# Mutating a minibinder against a DUF393 domain-containing protein

The target is a DUF393 domain-containing protein: MTPSLQPLVVIYDGDCRFCRAFAQIARRVARPPGIRLLPFDDPRAARILEVVPEEVRHMSVHAADSRGLASATEAFRLILTRLRGGRLLLATGVHRVYPVVARNRSLIGRFVPDLPRPPVA

Starting minibinder: MFIRLSKKQREFFKSLDDYMKEYAGKGYSFDEIEALMKEYMKRNGIKSKKEYELVIKLMFAFWDEIQ

Modelled complex:
Amino acid sequence: MTPSLQPLVVIYDGDCRFCRAFAQIARRVARPPGIRLLPFDDPRAARILEVVPEEVRHMSVHAADSRGLASATEAFRLILTRLRGGRLLLATGVHRVYPVVARNRSLIGRFVPDLPRPPVA
Amino acid sequence: MFIRLSKKQREFFKSLDDYMKEYAGKGYSFDEIEALMKEYMKRNGIKSKKEYELVIKLMFAFWDEIQ
């Protein structure tokens, strides 16, 4: 199986304080070829997300590569596979808490530094 | 949820990526790029837009209009 030579494209909520912090950290610790970050309001993200049912389109993070498009917990799992140390984190099962964290991201975000949006590549 | 490309769709994605390289960095709009991809799909005998819609949309994930 040939490894991917393209970055993992991560689509996230740019208006969410927690989500911006997560995205910034993920990009900084990503292994080559890295992660490309698109906020929900990016025109490319809007076109990609047309395949996601409208009612859940903006309720979670999404991740895309040559295998397809993942959402929510499965997107978080894909993101972890691209991070330094991510395989160890996956082994702990930490990604399984994603739904609880996602439901409470506004509340959790009140305790997170207000980081700027990562640059769009 | 994970919407996966089939083996056939991944093969088509690679073919489409190679075809679209000549249009990179030339200032085409996203609508123009999507139209070109749909024309290529039709040229290759793919008639169901729904079956290959994800392939076309995933190309936008990797599309670099500057390069």

Every structure and binding outcome here comes from computation rather than experiment.

## Candidate 1

Once the binder has tyrosine in place of Lys57 and lysine in place of Phe62, predicted binding falls sharply. In helix 3, Lys57 forms a salt bridge with target Glu50 and Phe62 contacts target Val9. The mutations remove that charge pair and aromatic packing, and no reliable complex emerges. The starting design remains the reference, the best so far, on which each candidate builds.

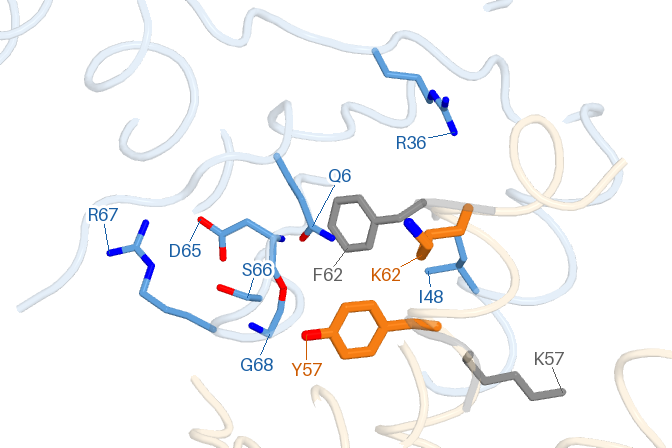
Tyr57 and Lys62 (orange) are overlaid on the old side chains (gray), with target residues including Gln6, Ile48 and Asp65 in blue. Dashes in these pictures mark polar contacts in a single prediction; the description keeps to bonds found in a majority of the models.

## Candidate 2

The variant with lysine in place of Ile3 has far lower predicted affinity, with no dependable placement. Ile3, in strand 1, hydrogen-bonds to target Leu69, backbone to backbone. Lysine could too, so isoleucine's branched, hydrophobic side chain may help hold the strand in position.

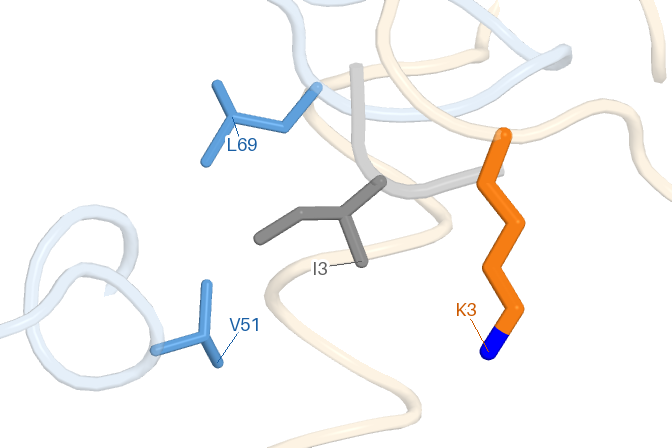
Lys3 is overlaid on Ile3 beside target Val51 and Leu69.

## Candidate 3

The predicted outcome of tyrosine in place of Phe2 and leucine in place of Arg10 is a gain in binding. Tyr2 keeps most of the old ring's packing and adds a hydrogen bond to target Asp65. Binder position 10, in helix 1, only grazes target Ser66 either way. Neither mutation is tested alone, and both enter the reference.

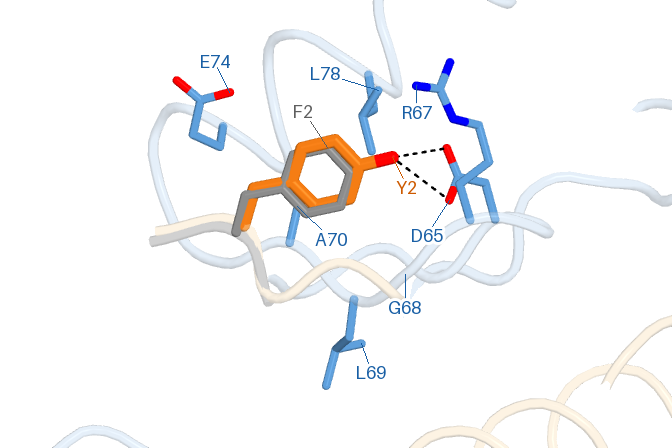
Tyr2 replaces Phe2 near target Asp65, Glu74 and Leu78.

## Candidate 4

With phenylalanine in place of Tyr2, lysine in place of Leu10, tyrosine in place of Asp64 and alanine in place of Glu65, the model says the interface strengthens. Late in helix 3, where Asp64 hardly reaches the target, Tyr64 lies against target Val9, Leu37, Leu38, Arg44, Val120 and Ala121 and hydrogen-bonds to the target backbone. Ala65 trades a salt bridge with target Arg36 for packing and a backbone hydrogen bond. Covering this largely hydrophobic patch plausibly helps, though the credit cannot be divided. All four mutations carry forward.

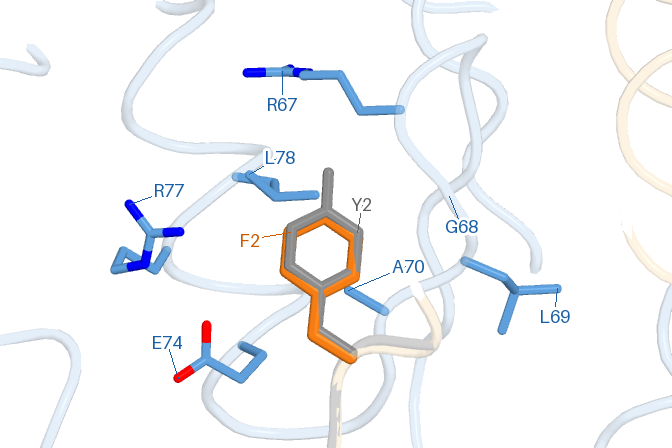
Phe2 replaces Tyr2 near target Arg67, Leu69 and Leu78.

## Candidate 5

If given tyrosine in place of Phe2, phenylalanine in place of Leu5, glutamine in place of Phe30 and tyrosine in place of Leu58, the binder is expected to be a far looser partner. It shifts, Tyr2 scarcely touches the target, and Asp31 and Glu34 in helix 2 lose their salt bridges to target Arg47. Since Tyr2 is tolerated in candidate 3, the larger Phe5 and Tyr58 beside target Gly68, or the lost Phe30 packing, seem likelier causes.

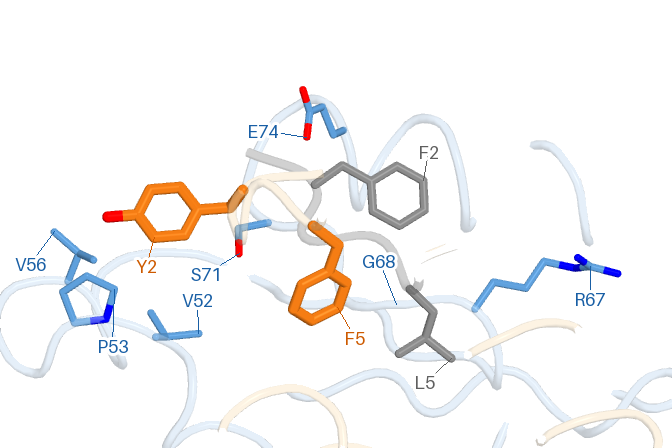
Tyr2 and Phe5 replace Phe2 and Leu5 near target Gly68, Ser71 and Glu74.

## Candidate 6

Once there is glycine in place of Phe2, methionine in place of Lys10, glutamate in place of Asp31 and leucine in place of Glu34, the predicted interaction is severely undermined. No credible complex forms, perhaps because the strand loses its ring while target Arg47 loses an acidic partner.

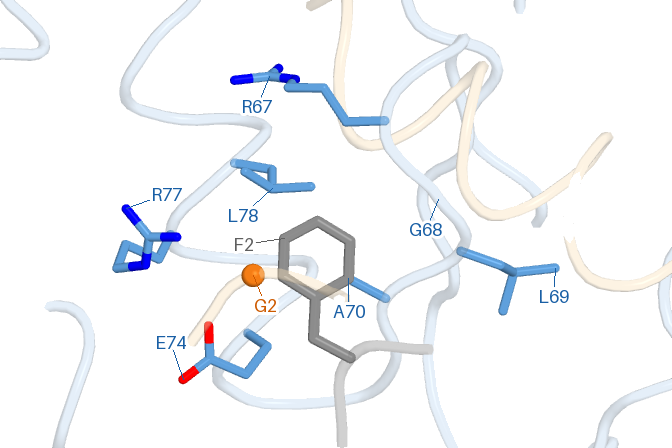
Gly2 is overlaid on Phe2 near target Leu69, Ala70 and Leu78.

## Candidate 7

With threonine in place of Arg4, glycine in place of Leu5, glutamate in place of Lys7 and leucine in place of Phe13, computed affinity is far lower and placement uncertain. Leu5, in the loop after the strand, shares a backbone hydrogen bond with target Arg67, which flexible glycine might loosen. Phe13's packing against target Gln6 and Ser66 is also at stake.

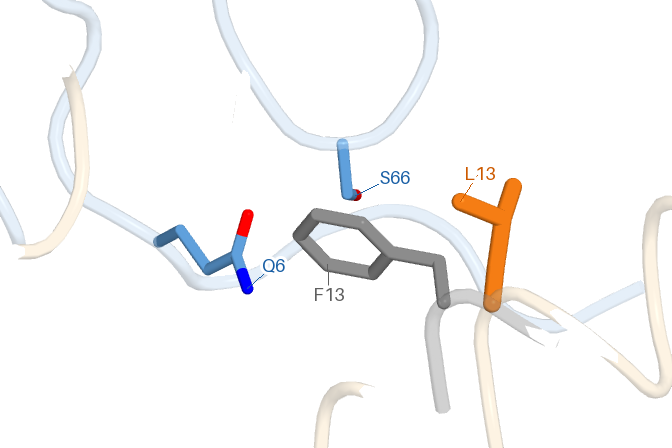
Leu13 is overlaid on Phe13 beside target Gln6 and Ser66.

## Candidate 8

The outcome of leucine in place of Ile3 and aspartate in place of Tyr64 is a large predicted loss of binding, with no trustworthy arrangement. Aspartate cannot cover the hydrophobic patch under Tyr64, and leucine favors strands less than isoleucine, so both ends of the binder may suffer.

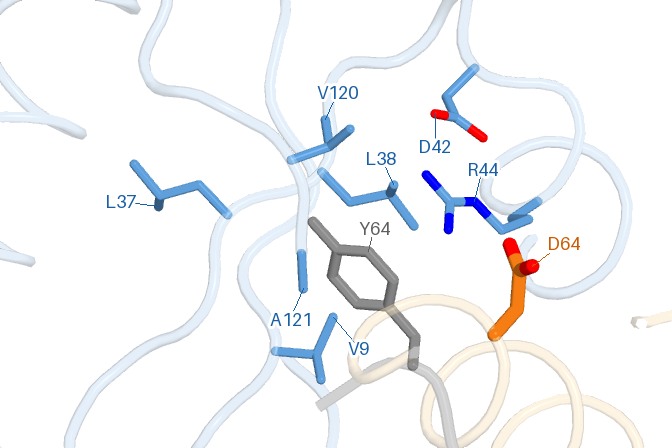
Asp64 is overlaid on Tyr64 near target Leu37, Leu38 and Val120.

## Candidate 9

The model says glutamine in place of Phe60 and tyrosine in place of Phe62 greatly weaken the interface. In helix 3, Gln60 loses a light touch on target Arg47 and Ile48, while Tyr62 gains packing and a hydrogen bond to target Pro7's backbone. However, the binder moves and Phe2 leaves target Arg67 through Leu69, which probably outweighs the local gain.

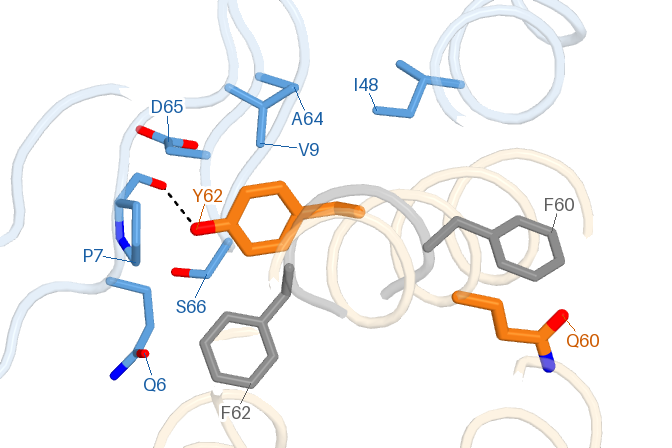
Gln60 and Tyr62 replace phenylalanines near target Pro7, Ile48 and Asp65.

## Candidate 10

If it carries histidine in place of Phe2, threonine in place of Ile3, arginine in place of Glu34 and alanine in place of Tyr64, the binder is predicted to hold far more loosely. Its position is unresolved. Two well-packed rings change, and Arg34 may repel target Arg47, which Glu34 attracts.

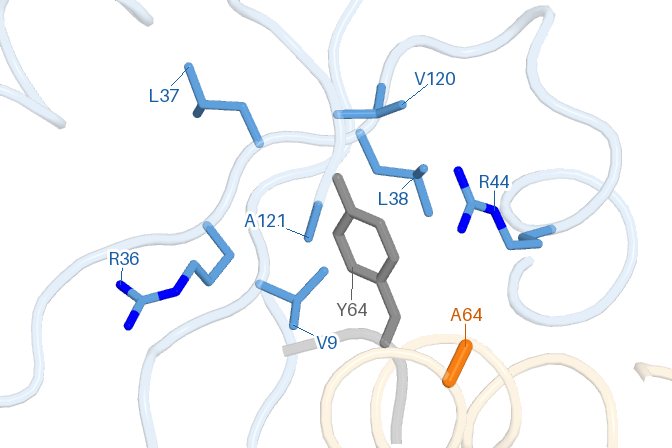
Ala64 is overlaid on Tyr64 near target Leu37, Arg44 and Val120.

## Candidate 11

Once glutamate stands in place of Ala65, modelled binding drops steeply, leaving no convincing complex. Ala65 fits against target Pro7 and Arg36. Glu65 pairs with that arginine in candidate 3, so context appears to matter: perhaps it no longer fits once neighboring Tyr64 is seated.

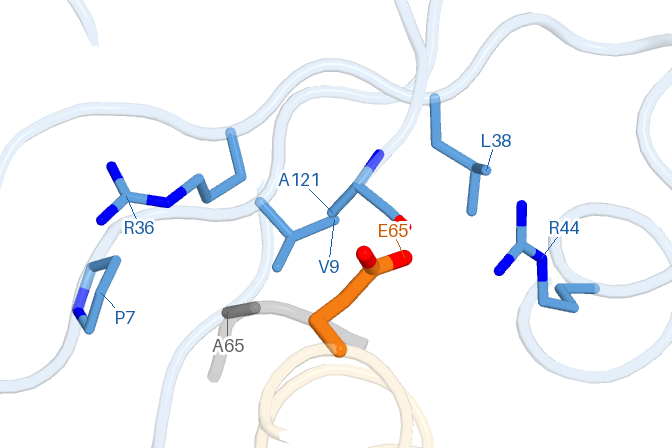
Glu65 is overlaid on Ala65 near target Pro7 and Arg36.

## Candidate 12

The variant with isoleucine in place of Leu5, phenylalanine in place of Leu54, phenylalanine in place of Tyr64 and arginine in place of Ala65 has much lower predicted affinity and no clear placement. Phe64 lacks the hydroxyl for bonding to the target backbone, and Arg65 may crowd or repel target Arg36, but neither effect is isolated.

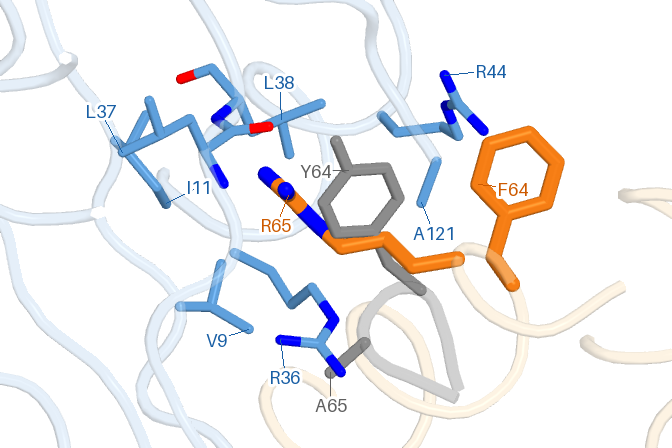
Phe64 and Arg65 are overlaid on Tyr64 and Ala65 near target Arg36 and Leu37.

## Candidate 13

The outcome of aspartate in place of Leu5, arginine in place of Phe13, asparagine in place of Leu58 and glutamine in place of Tyr64 is a heavy loss of computed binding, without a reliable structure. These polar replacements probably sacrifice packing, including Leu58's against target Gly68 and Tyr64's across its patch.

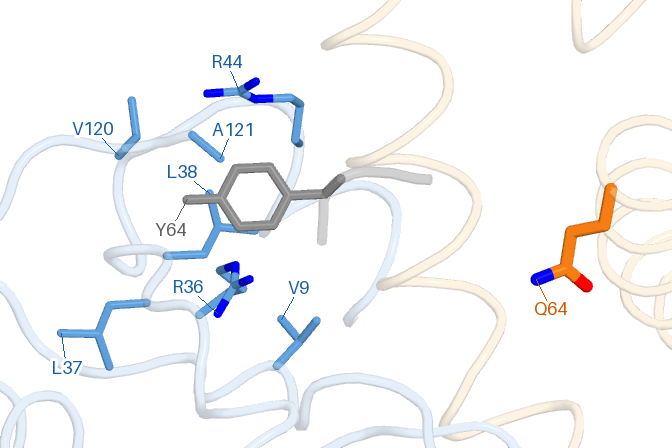
Gln64 is overlaid on Tyr64 near target Val9, Leu38 and Val120.

## Candidate 14

The model says leucine in place of Phe13 strengthens the interface, and it joins the reference. This helix 1 position gives up packing against target Gln6 and only brushes target Ser66, so local contacts do not explain the gain. Elsewhere, binder Met1, Ile3 and Phe62 pick up target Pro53, Val51 and Asp65, respectively, suggesting that the smaller residue lets the binder settle. Candidate 7's loss therefore probably involves its other mutations.

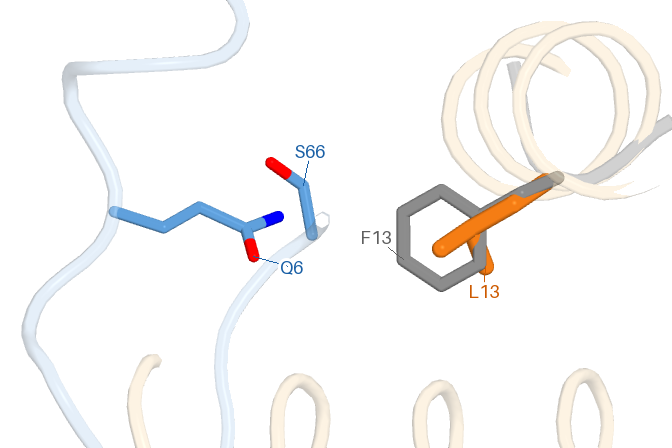
Leu13 replaces Phe13 beside target Gln6 and Ser66.

## Candidate 15

If built with threonine in place of Asp18, the binder is expected to be a much looser partner. Asp18, in helix 1, only grazes target Met1, and Thr18 makes no lasting contact. Yet the binder shifts, pulling Phe2 off target Arg67 through Leu69. Local contacts do not explain why.

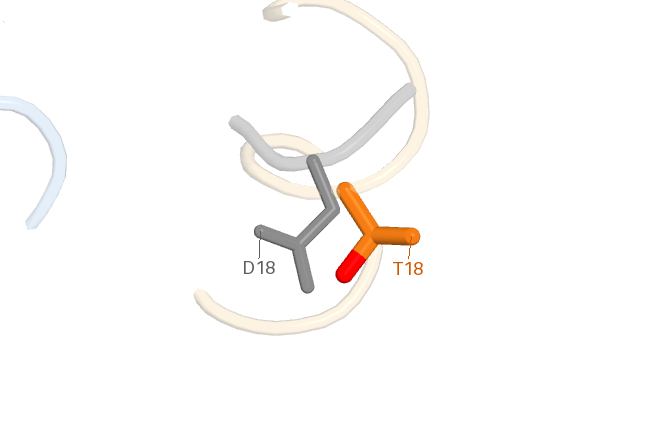
Asp18 is overlaid on its replacement, Thr18, with no target residue close enough to draw.

## Candidate 16

Once the binder has glutamine in place of Phe2 and phenylalanine in place of Leu54, the predicted interaction is badly undermined and its geometry uncertain. Glutamine probably cannot match Phe2's broad packing, and a ring may be too bulky where Leu54, in helix 3, skims target Val51 and Leu69.

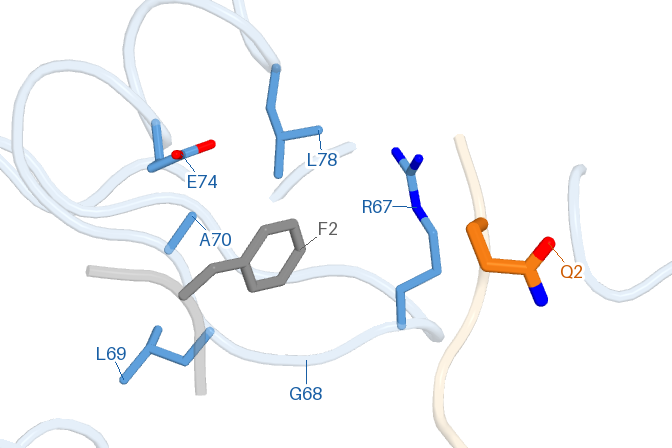
Gln2 is overlaid on Phe2 near target Leu69, Glu74 and Leu78.

## Candidate 17

With arginine in place of Lys57 and tyrosine in place of Phe62, predicted affinity is similar, and the reference stays. Arg57 keeps the salt bridge to target Glu50 and bonds to target Arg47's backbone, but approaches its positive charge. Tyr62 retains target Gln6 while losing target Asp65 and Ser66. Gains and losses may cancel.

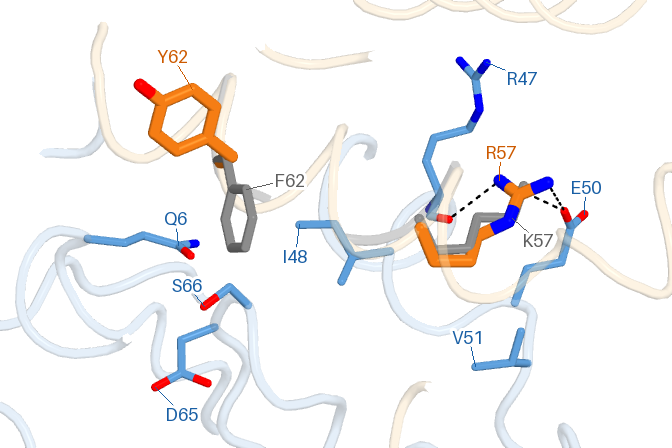
Arg57 and Tyr62 replace Lys57 and Phe62 near target Gln6, Arg47 and Glu50.

## What this target wants

Candidate 14 is the best overall, with far better predicted binding than the start: MFIRLSKKQKEFLKSLDDYMKEYAGKGYSFDEIEALMKEYMKRNGIKSKKEYELVIKLMFAFWYAIQ

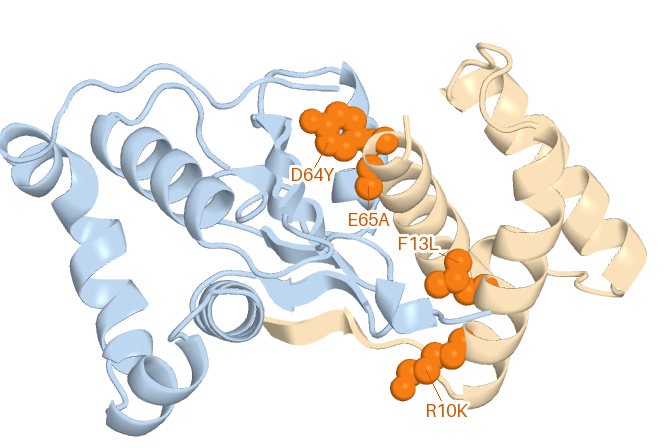
The final complex shows the target in pale blue and the binder in pale orange, with the changed Lys10, Leu13, Tyr64 and Ala65 as orange spheres.

The predictions favor a binder whose first strand and loop pair with the backbone of target Arg67, Leu69 and Ser71, with phenylalanine or tyrosine at binder position 2 and isoleucine at 3. In helix 2, they favor Phe30 and the acidic Asp31 and Glu34 around target Arg47.

In helix 3, they favor a positive residue at 57 facing target Glu50, hydrophobic residues at 58 and 60, an aromatic ring at 62, and Tyr64 beside a small Ala65 at the patch around target Leu37. In helix 1, leucine is preferred to phenylalanine at 13.

Single mutations argue against binder Lys3, Thr18 and, alongside Tyr64, Glu65. Combined mutations argue, less specifically, against stripping the rings from binder positions 2 and 64 or adding bulk near target Gly68.